The target is bacterial translation initiation factor IF-3.

Target sequence: MQRRSPSFYRRRRDKQQVLQFNANERIKAPRILVIDENGVSLGELDTKKALIIAKERELDLIEVQPKANPPICKILNLGQFQYEQEKHKQKQKARQKKVDIKAIRVSFRIGEHDKKTKQMQARKFIEQGHKVKIDVVLKGREKAYIAQAKTTMEDFANSLDENIIIEQPFTKQGGRLSMIVAKKS

Starting binder sequence: GEESEESLRQYIRFTRELLADYFYSKSQLENQLLSVEQIIRYYRERGVKVSEEAEEVIRELRRRIREQ

In silico complex, binder last:
């Protein structure tokens, strides 16, 4: 219970840090091979000397290969590097395909040709990663045939893909029948 | 020695993992290429044979620099 406090958030950040680098005073090795911010080798240095150089340049000393002998460190702006990685992740998220719900209206007495056309449209939406809302509007005497309309809608839905799931079950509001289906991920 | 060869191999493998996991600007890729070349030189001067994996990382860095 106490582990769901703000300390859990810091523990997650520490896990990300462990996956990346030891930095600055966290570097334990007494001697290291140092590459500066321009990619130039400064050679093997005492870690304390390397820290001074990084601090004087207003940069960070990052242990990129701790298991090497000597360990390999780089001088760089860690905050700027992390900022650029986060900025790139946000660009990739913005470019990701947006999932929509695409409505397909199917008439109660849809002919076979029109049915295949609607099925092709719905399959295209499913292949694109969208969800499909299947609508049937019953008018007049058609309202007596809700069971048959439900069967038609279910058959239509099941014909779209072998891995179709029902996200919103069959609903009826007046003469309007609908359901929402998606591809199982 | 074998320890020095393993150290270079681990650095190269680690560099490959970073390139796969993180985005780099063109200038960062150019900096990384120079860093890899400097570290390879450090070990080569100490008698370590440079692996095909190291050459593959250099080629990948050059390819990504060209594509930017």
């Amino acid at each position: 219970m106490q582990r769901r406090s703000p300390s859990f958030y810091r523990r997650r950040r520490d896990k990300q840090q462990v996956l990346q680098f030891n930095a600055n005073e966290r570097i334990k090795a007494p001697r290291i091979l140092v590459i500066d911010e321009n990619g130039v080798s400064l050679g093997e240095l005492d870690t304390k000397k390397a820290l001074i150089i990084a601090k004087e340049r207003e940069l960070d000393l990052i242990e990129v290969q701790p298991k090497a002998n000597p360990p390999i460190c780089k001088i760089l702006n860690l905050g700027q590097f992390q900022y650029e990685q986060e900025k790139h992740k946000q660009k990739q998220k913005a470019r990701q395909k947006k999932v929509d719900i695409k409505a397909i209206r199917v008439s109660f007495r849809i002919g076979e040709h029109d049915k295949k056309t609607k099925q092709m449209q719905a399959r295209k939406f499913i292949e694109q990663g969208h969800k499909v809302k299947i609508d049937v509007v019953l008018k007049g005497r058609e309202k007596a045939y809700i069971a048959q309309a439900k069967t038609t809608m279910e058959d239509f839905a099941n014909s779209l893909d072998e891995n179709i799931i029902i996200e919103q079950p069959f609903t009826k509001q007046g003469g309007r029948l609908s359901m929402i289906v998606a591809k199982k991920s | 020695g074998e320890e020095s060869e393993e150290s270079l191999r681990q650095y190269i493998r680690f560099t490959r993992e970073l390139l796969a996991d993180y985005f780099y600007s063109k200038s960062q890729l150019e900096n990384q290429l120079l860093s890899v070349e400097q570290i390879i030189r450090y070990y080569r001067e100490r008698g370590v044979k440079v692996s095909e994996e190291a050459e593959e990382v250099i080629r990948e860095l050059r390819r990504r620099i060209r594509e930017q």

The structures and outcomes that follow are all computational predictions, and none has been checked by experiment.

We begin with E3Y, which leaves predicted affinity essentially unchanged. Glu3, in the binder's first helix, lies against Asn69 in a target loop and hydrogen-bonds to it. Tyrosine instead rests on the target's Pro70 and bonds to its Glu44, while the binder's Tyr42 loses its own bond to Glu44. This looks like an even trade, and the starting design remains the parent, the design each candidate is built from and compared with.

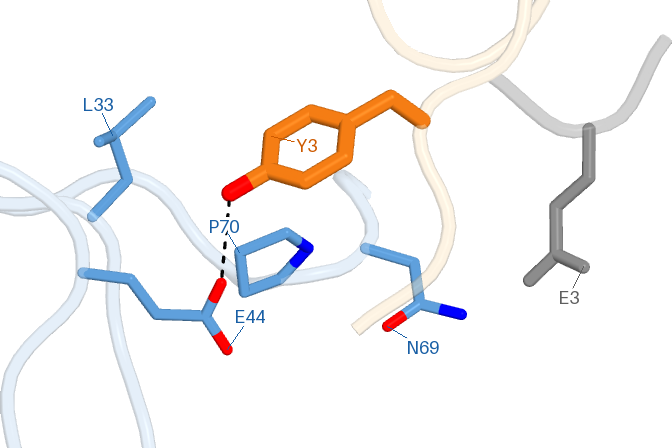
E3Y is overlaid near target Leu33, Glu44, Asn69 and Pro70, with the old side chain gray, the new one orange and the target's residues blue. Only one of the repeated predictions is pictured each time, with dashes for its possible hydrogen bonds; some don't hold up in repeat predictions, and the text doesn't count them.

The double mutation S35Q/Y42I, in the binder's second helix, is predicted to weaken binding. In the parent, Ser35 hydrogen-bonds to the target's Lys74, and Tyr42 lies against its Leu33 while bonding to Glu44. Glutamine is much longer than serine, and isoleucine has no hydroxyl to offer Glu44. The model cannot place this candidate reliably, and we cannot tell which mutation is responsible.

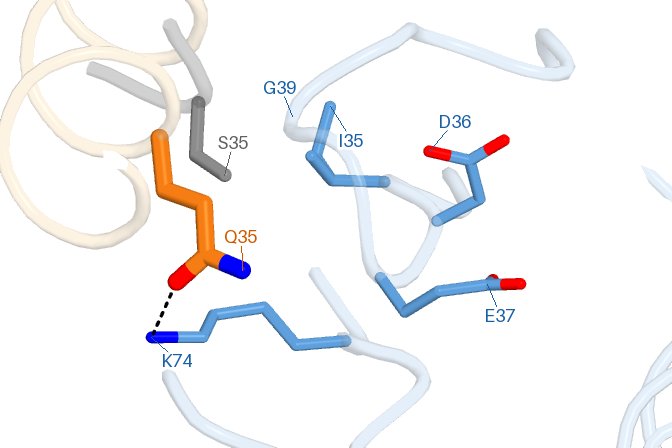
S35Q is shown with target Ile35, Glu37, Gly39 and Lys74.

With Q10L, predicted affinity rises sharply. Gln10, in the first helix, holds the target's Gln65 through a backbone hydrogen bond. Leucine keeps that bond and adds side-chain contact with Gln65 and Lys67. Both are polar at the tip, but their carbon stems offer a surface that leucine can cover, which may explain the gain. Elsewhere, the binder's Tyr11 loses contact with Gln65, and its Gln38 gains a bond to the backbone of target Ser41. We carry Q10L forward.

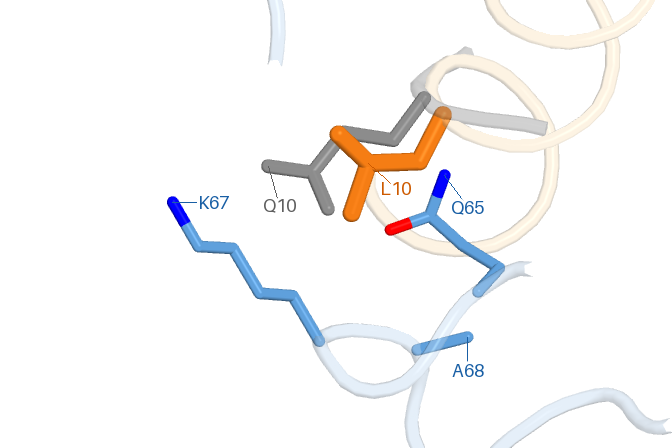
Q10L is overlaid beside target Gln65, Lys67 and Ala68.

Next is F23Y, which comes out behind in the prediction. Phe23 sits in the loop between the binder's helices, facing a target helix, where it makes a backbone hydrogen bond to Gln85 and leans on His88. Tyrosine does the same. The bond from binder Gln38 to target Ser41 disappears, but nothing at the mutated site explains the decline. Phenylalanine stays.

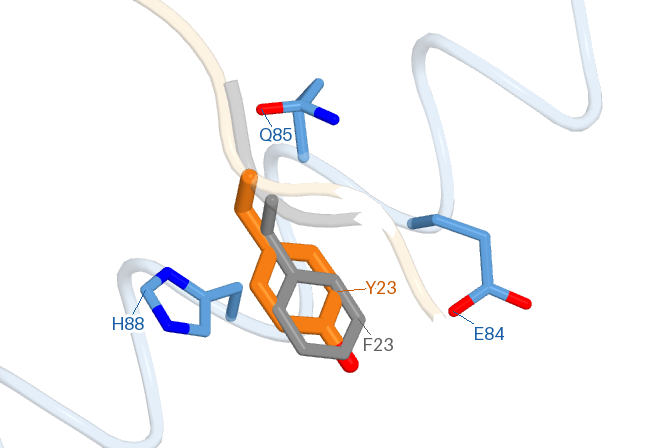
F23Y is shown with target Glu84, Gln85 and His88.

Predicted affinity falls steeply for Y22V/Y42M. Tyr22, also in the binder's loop, spreads its ring over the target's Phe8, Phe81 and Gln85. Valine is much shorter, and methionine at 42 cannot reproduce the hydroxyl bond to target Glu44. With an aromatic ring removed from each of these sites, the model finds no dependable binding arrangement, though we cannot divide the loss between them.

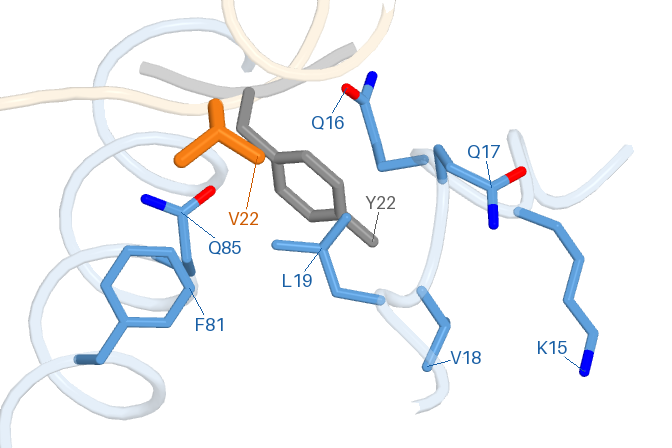
Y22V is shown among target Val18, Leu19, Phe81 and Gln85.

Y43M gives a lower predicted affinity than the parent. Tyr43, in the second helix, only grazes the target's Leu33, Asn69, Pro70 and Ile72, and methionine retains just a faint contact with Leu33. The binder's Gln38 picks up target Val40, while its Asn31 loses target Asn38. Light as its contacts are, the ring may fill this space better than a flexible chain can.

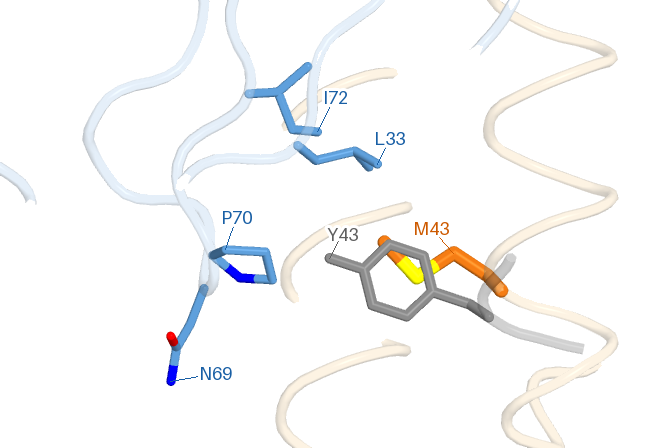
Y43M is shown with target Leu33, Asn69, Pro70 and Ile72.

At the same position, Y43L is predicted to weaken binding greatly. The complex is now too uncertain for us to read new contacts. Leucine, like methionine, is hydrophobic, so hydrophobicity alone seems insufficient beside the target's Pro70 and Ile72. The shape of the ring may matter, although its light contacts hardly account for so large a loss. We keep Tyr43.

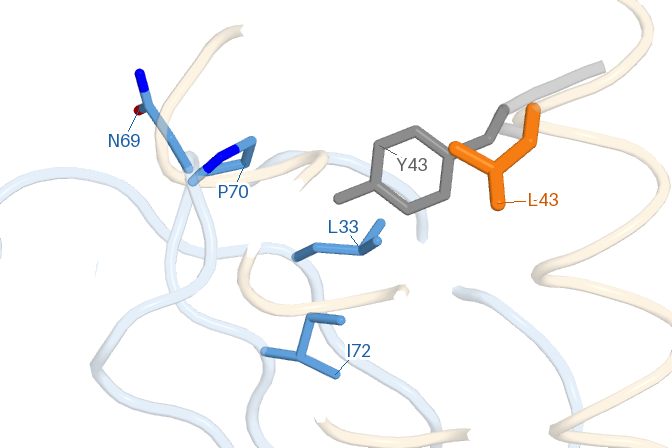
Y43L is laid onto the parent's pose near target Leu33, Asn69, Pro70 and Ile72.

Back in the first helix, F14S comes out ahead in the prediction. Phe14 rests against the target's Phe21 and Val64. Serine gives up that hydrophobic contact and hydrogen-bonds to target Gln65. In the second helix, Asn31 and Ser35 both bond to target Lys74, with Asn31 leaving target Asn38. A small polar residue may both satisfy Gln65 and let the helices settle more favorably. F14S joins Q10L in the parent.

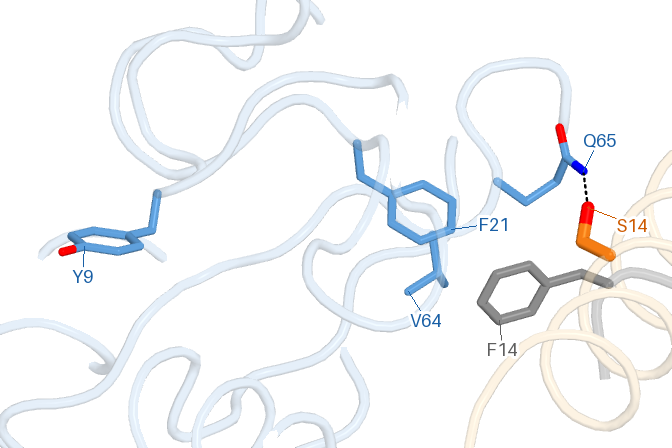
F14S is shown with target Tyr9, Phe21, Val64 and Gln65.

For Y22T, predicted affinity drops a long way. In this parent, Tyr22 bridges Val18 and Leu19 in a target loop and Phe81 and Gln85 in the target helix. With threonine, the model loses confidence in how the proteins meet. Threonine retains a hydroxyl but presumably lacks the reach and broad surface to span that gap, so tyrosine stays.

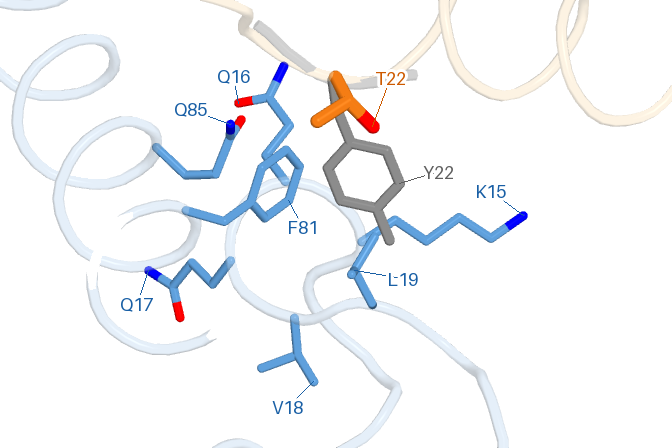
Y22T is laid onto the parent's pose among target Val18, Leu19, Phe81 and Gln85.

L18I is predicted to weaken binding. Leu18, in the first helix, touches the target's Phe21, and so does isoleucine. Elsewhere, binder Tyr24 gains contact with target Phe81, while binder Tyr42 loses its bond to Glu44. Isoleucine branches closer to the backbone and could shift the helix a little, but the local contacts give no clear reason. We keep leucine.

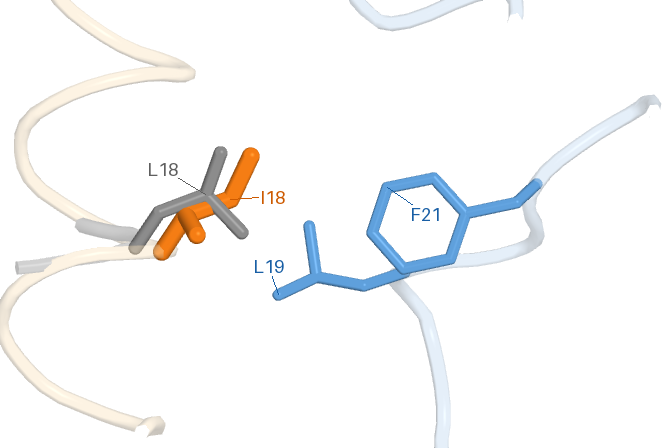
L18I is shown beside target Leu19 and Phe21.

S35I finishes far behind the parent in the prediction. Ser35 offers its hydroxyl to Lys74, on a target strand. Isoleucine cannot make that hydrogen bond and brings a larger, nonpolar group toward a charged amine. No trustworthy complex emerges, so lost bonding and crowding are both possible causes. Serine is retained.

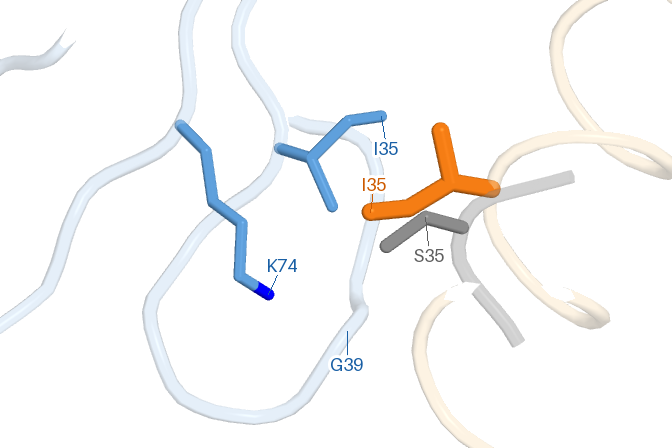
S35I is shown with target Ile35, Gly39 and Lys74.

Now take F23Y/Y43F, which is predicted to strengthen binding. Tyr23 keeps the backbone bond to target Gln85 and the contact with His88. At 43, tyrosine only skims the target's Ala68, Asn69, Pro70 and Ile72, whereas phenylalanine sits firmly against Ile72. The binder's Tyr42 also reaches Pro70, while its Gln32 loses a bond to Lys74.

Removing a hydroxyl could let the ring at 43 settle onto a hydrophobic surface. But F23Y has been tested alone only in an earlier parent, where it lowered predicted affinity, and Y43F has no separate test. The gain belongs to the pair, and both go forward.

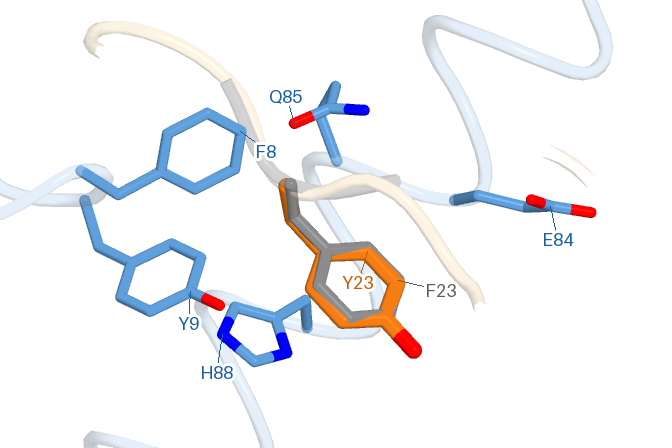
F23Y is shown with target Phe8, Tyr9, Glu84, Gln85 and His88.

With Y22V on its own, predicted affinity is lower. Tyr22 here touches the target's Val18, Phe81 and Gln85 and hydrogen-bonds to the backbone of Leu19. Valine holds on to Phe81 only, and so no longer links the target's loop to its helix. Binder Tyr11 regains Gln65 and binder Gln32 regains Lys74, but these evidently do not compensate. The parent stands.

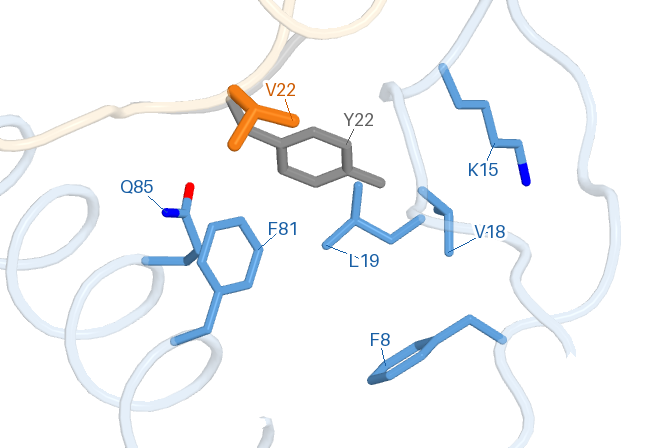
Y22V is shown with target Phe8, Val18, Leu19, Phe81 and Gln85.

S14T raises predicted affinity. Threonine preserves serine's hydrogen bond to the target's Gln65 and, with an extra methyl group, restores the contact with Phe21 that the original phenylalanine made. Phenylalanine supplies only the nonpolar contact and serine only the bond, so threonine probably benefits from doing both. Thr14 becomes part of the parent.

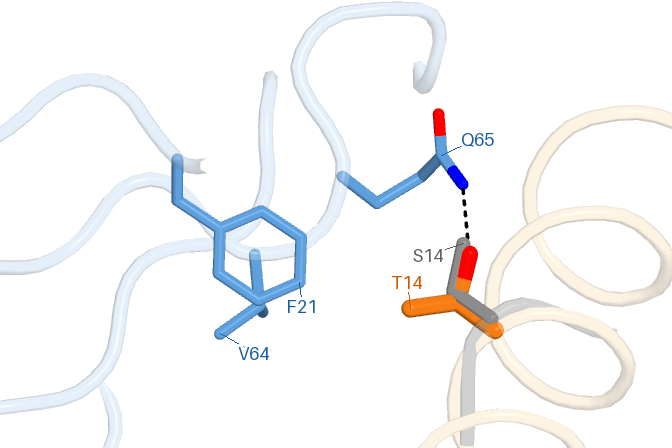
S14T is shown with target Phe21, Val64 and Gln65.

With S35F, predicted affinity is much lower. The hydroxyl that bonds to target Lys74 gives way to a bulky ring, and the model cannot settle on a placement for the binder. Together with the isoleucine result, this suggests a site that needs a small hydrogen-bonding side chain. The glutamine candidate is consistent with that, although it carries another mutation. Ser35 stays.

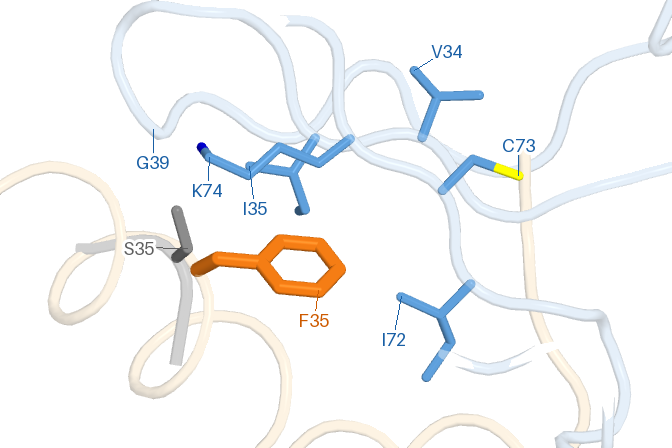
S35F is laid onto the parent's pose near target Ile35, Gly39, Ile72 and Lys74.

Y23L falls behind in the prediction. Tyr23 lies against the target's His88 and makes the backbone bond to Gln85, while leucine loses both and merely brushes Phe81. The neighboring binder Tyr24 takes over His88, and binder Gln32 bonds to Lys74. Farther away, Thr14 trades target Phe21 for Val64, and Phe43 comes off Ile72. A ring at 23, whether phenylalanine or tyrosine, seems to hold the loop in place, and we keep Tyr23.

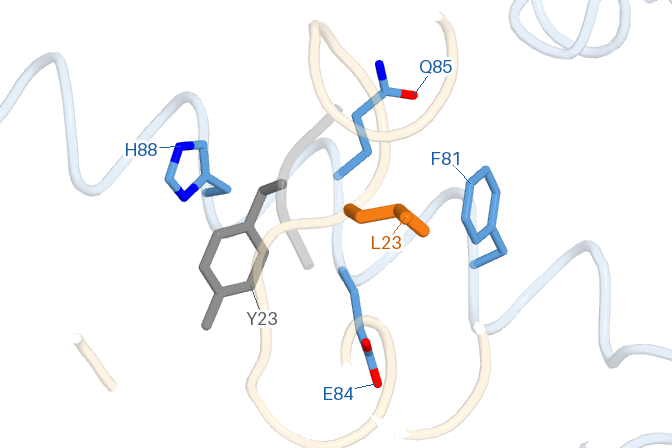
Y23L is shown with target Phe81, Glu84, Gln85 and His88.

For Y22L/F43W, predicted affinity falls. Leucine at 22 still reaches the target's Val18, Phe81 and Gln85, but loses tyrosine's contact with Gln17 and its hydrogen bonds to the backbone of Gln17 and Val18. Tryptophan at 43 lies against target Asn69 and Pro70 instead of Ile72. The binder's Tyr11 also loses Val64, and its Thr14 loses Phe21. Either the missing hydroxyl or the larger ring could be responsible, and neither mutation is kept.

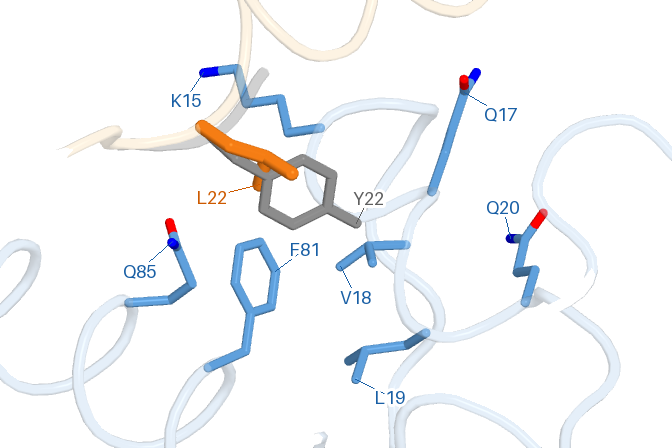
Y22L is shown with target Gln17, Val18, Leu19, Phe81 and Gln85.

The best design overall is therefore Q10L/F14T/F23Y/Y43F. It comes out far ahead of the starting design in the prediction, and its interface is modelled with confidence.

Final binder sequence: GEESEESLRLYIRTTRELLADYYYSKSQLENQLLSVEQIIRYFRERGVKVSEEAEEVIRELRRRIREQ

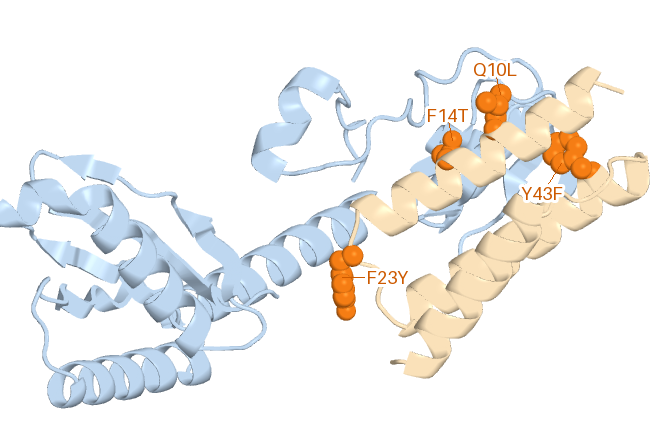
The whole final complex is shown with the target pale blue, the binder pale orange and the side chains that differ from the start as orange spheres.

So what does this target want from a binder? Along the first helix, the predictions favor leucine at 10, covering the stems of target Gln65 and Lys67, and threonine at 14, bonding to Gln65 while touching Phe21. Leucine is preferred to isoleucine at 18, and position 3 accepts either glutamate or tyrosine.

In the binder's loop, they favor tyrosine at 22, long enough to lie against target Phe81 and Gln85 and bond to the backbone around Val18. Position 23 appears to need an aromatic ring against target His88, with tyrosine coming out ahead only alongside Phe43.

In the second helix, the favored residues are a small, polar Ser35 facing target Lys74 and, as part of that pairing, Phe43 against target Ile72. Binder Ile39 covers the target's Leu33, Ile35 and Ile72 but is never varied, and Tyr42, which touches Leu33 and bonds to Glu44, is changed only in double mutants, so their requirements are less certain.

The predictions argue against short side chains at 22, bulky hydrophobic ones at 35, and aliphatic replacements for the rings at 23 and 43. They favor side chains that match the space available and, where the target offers a polar group beside a nonpolar surface, engage both.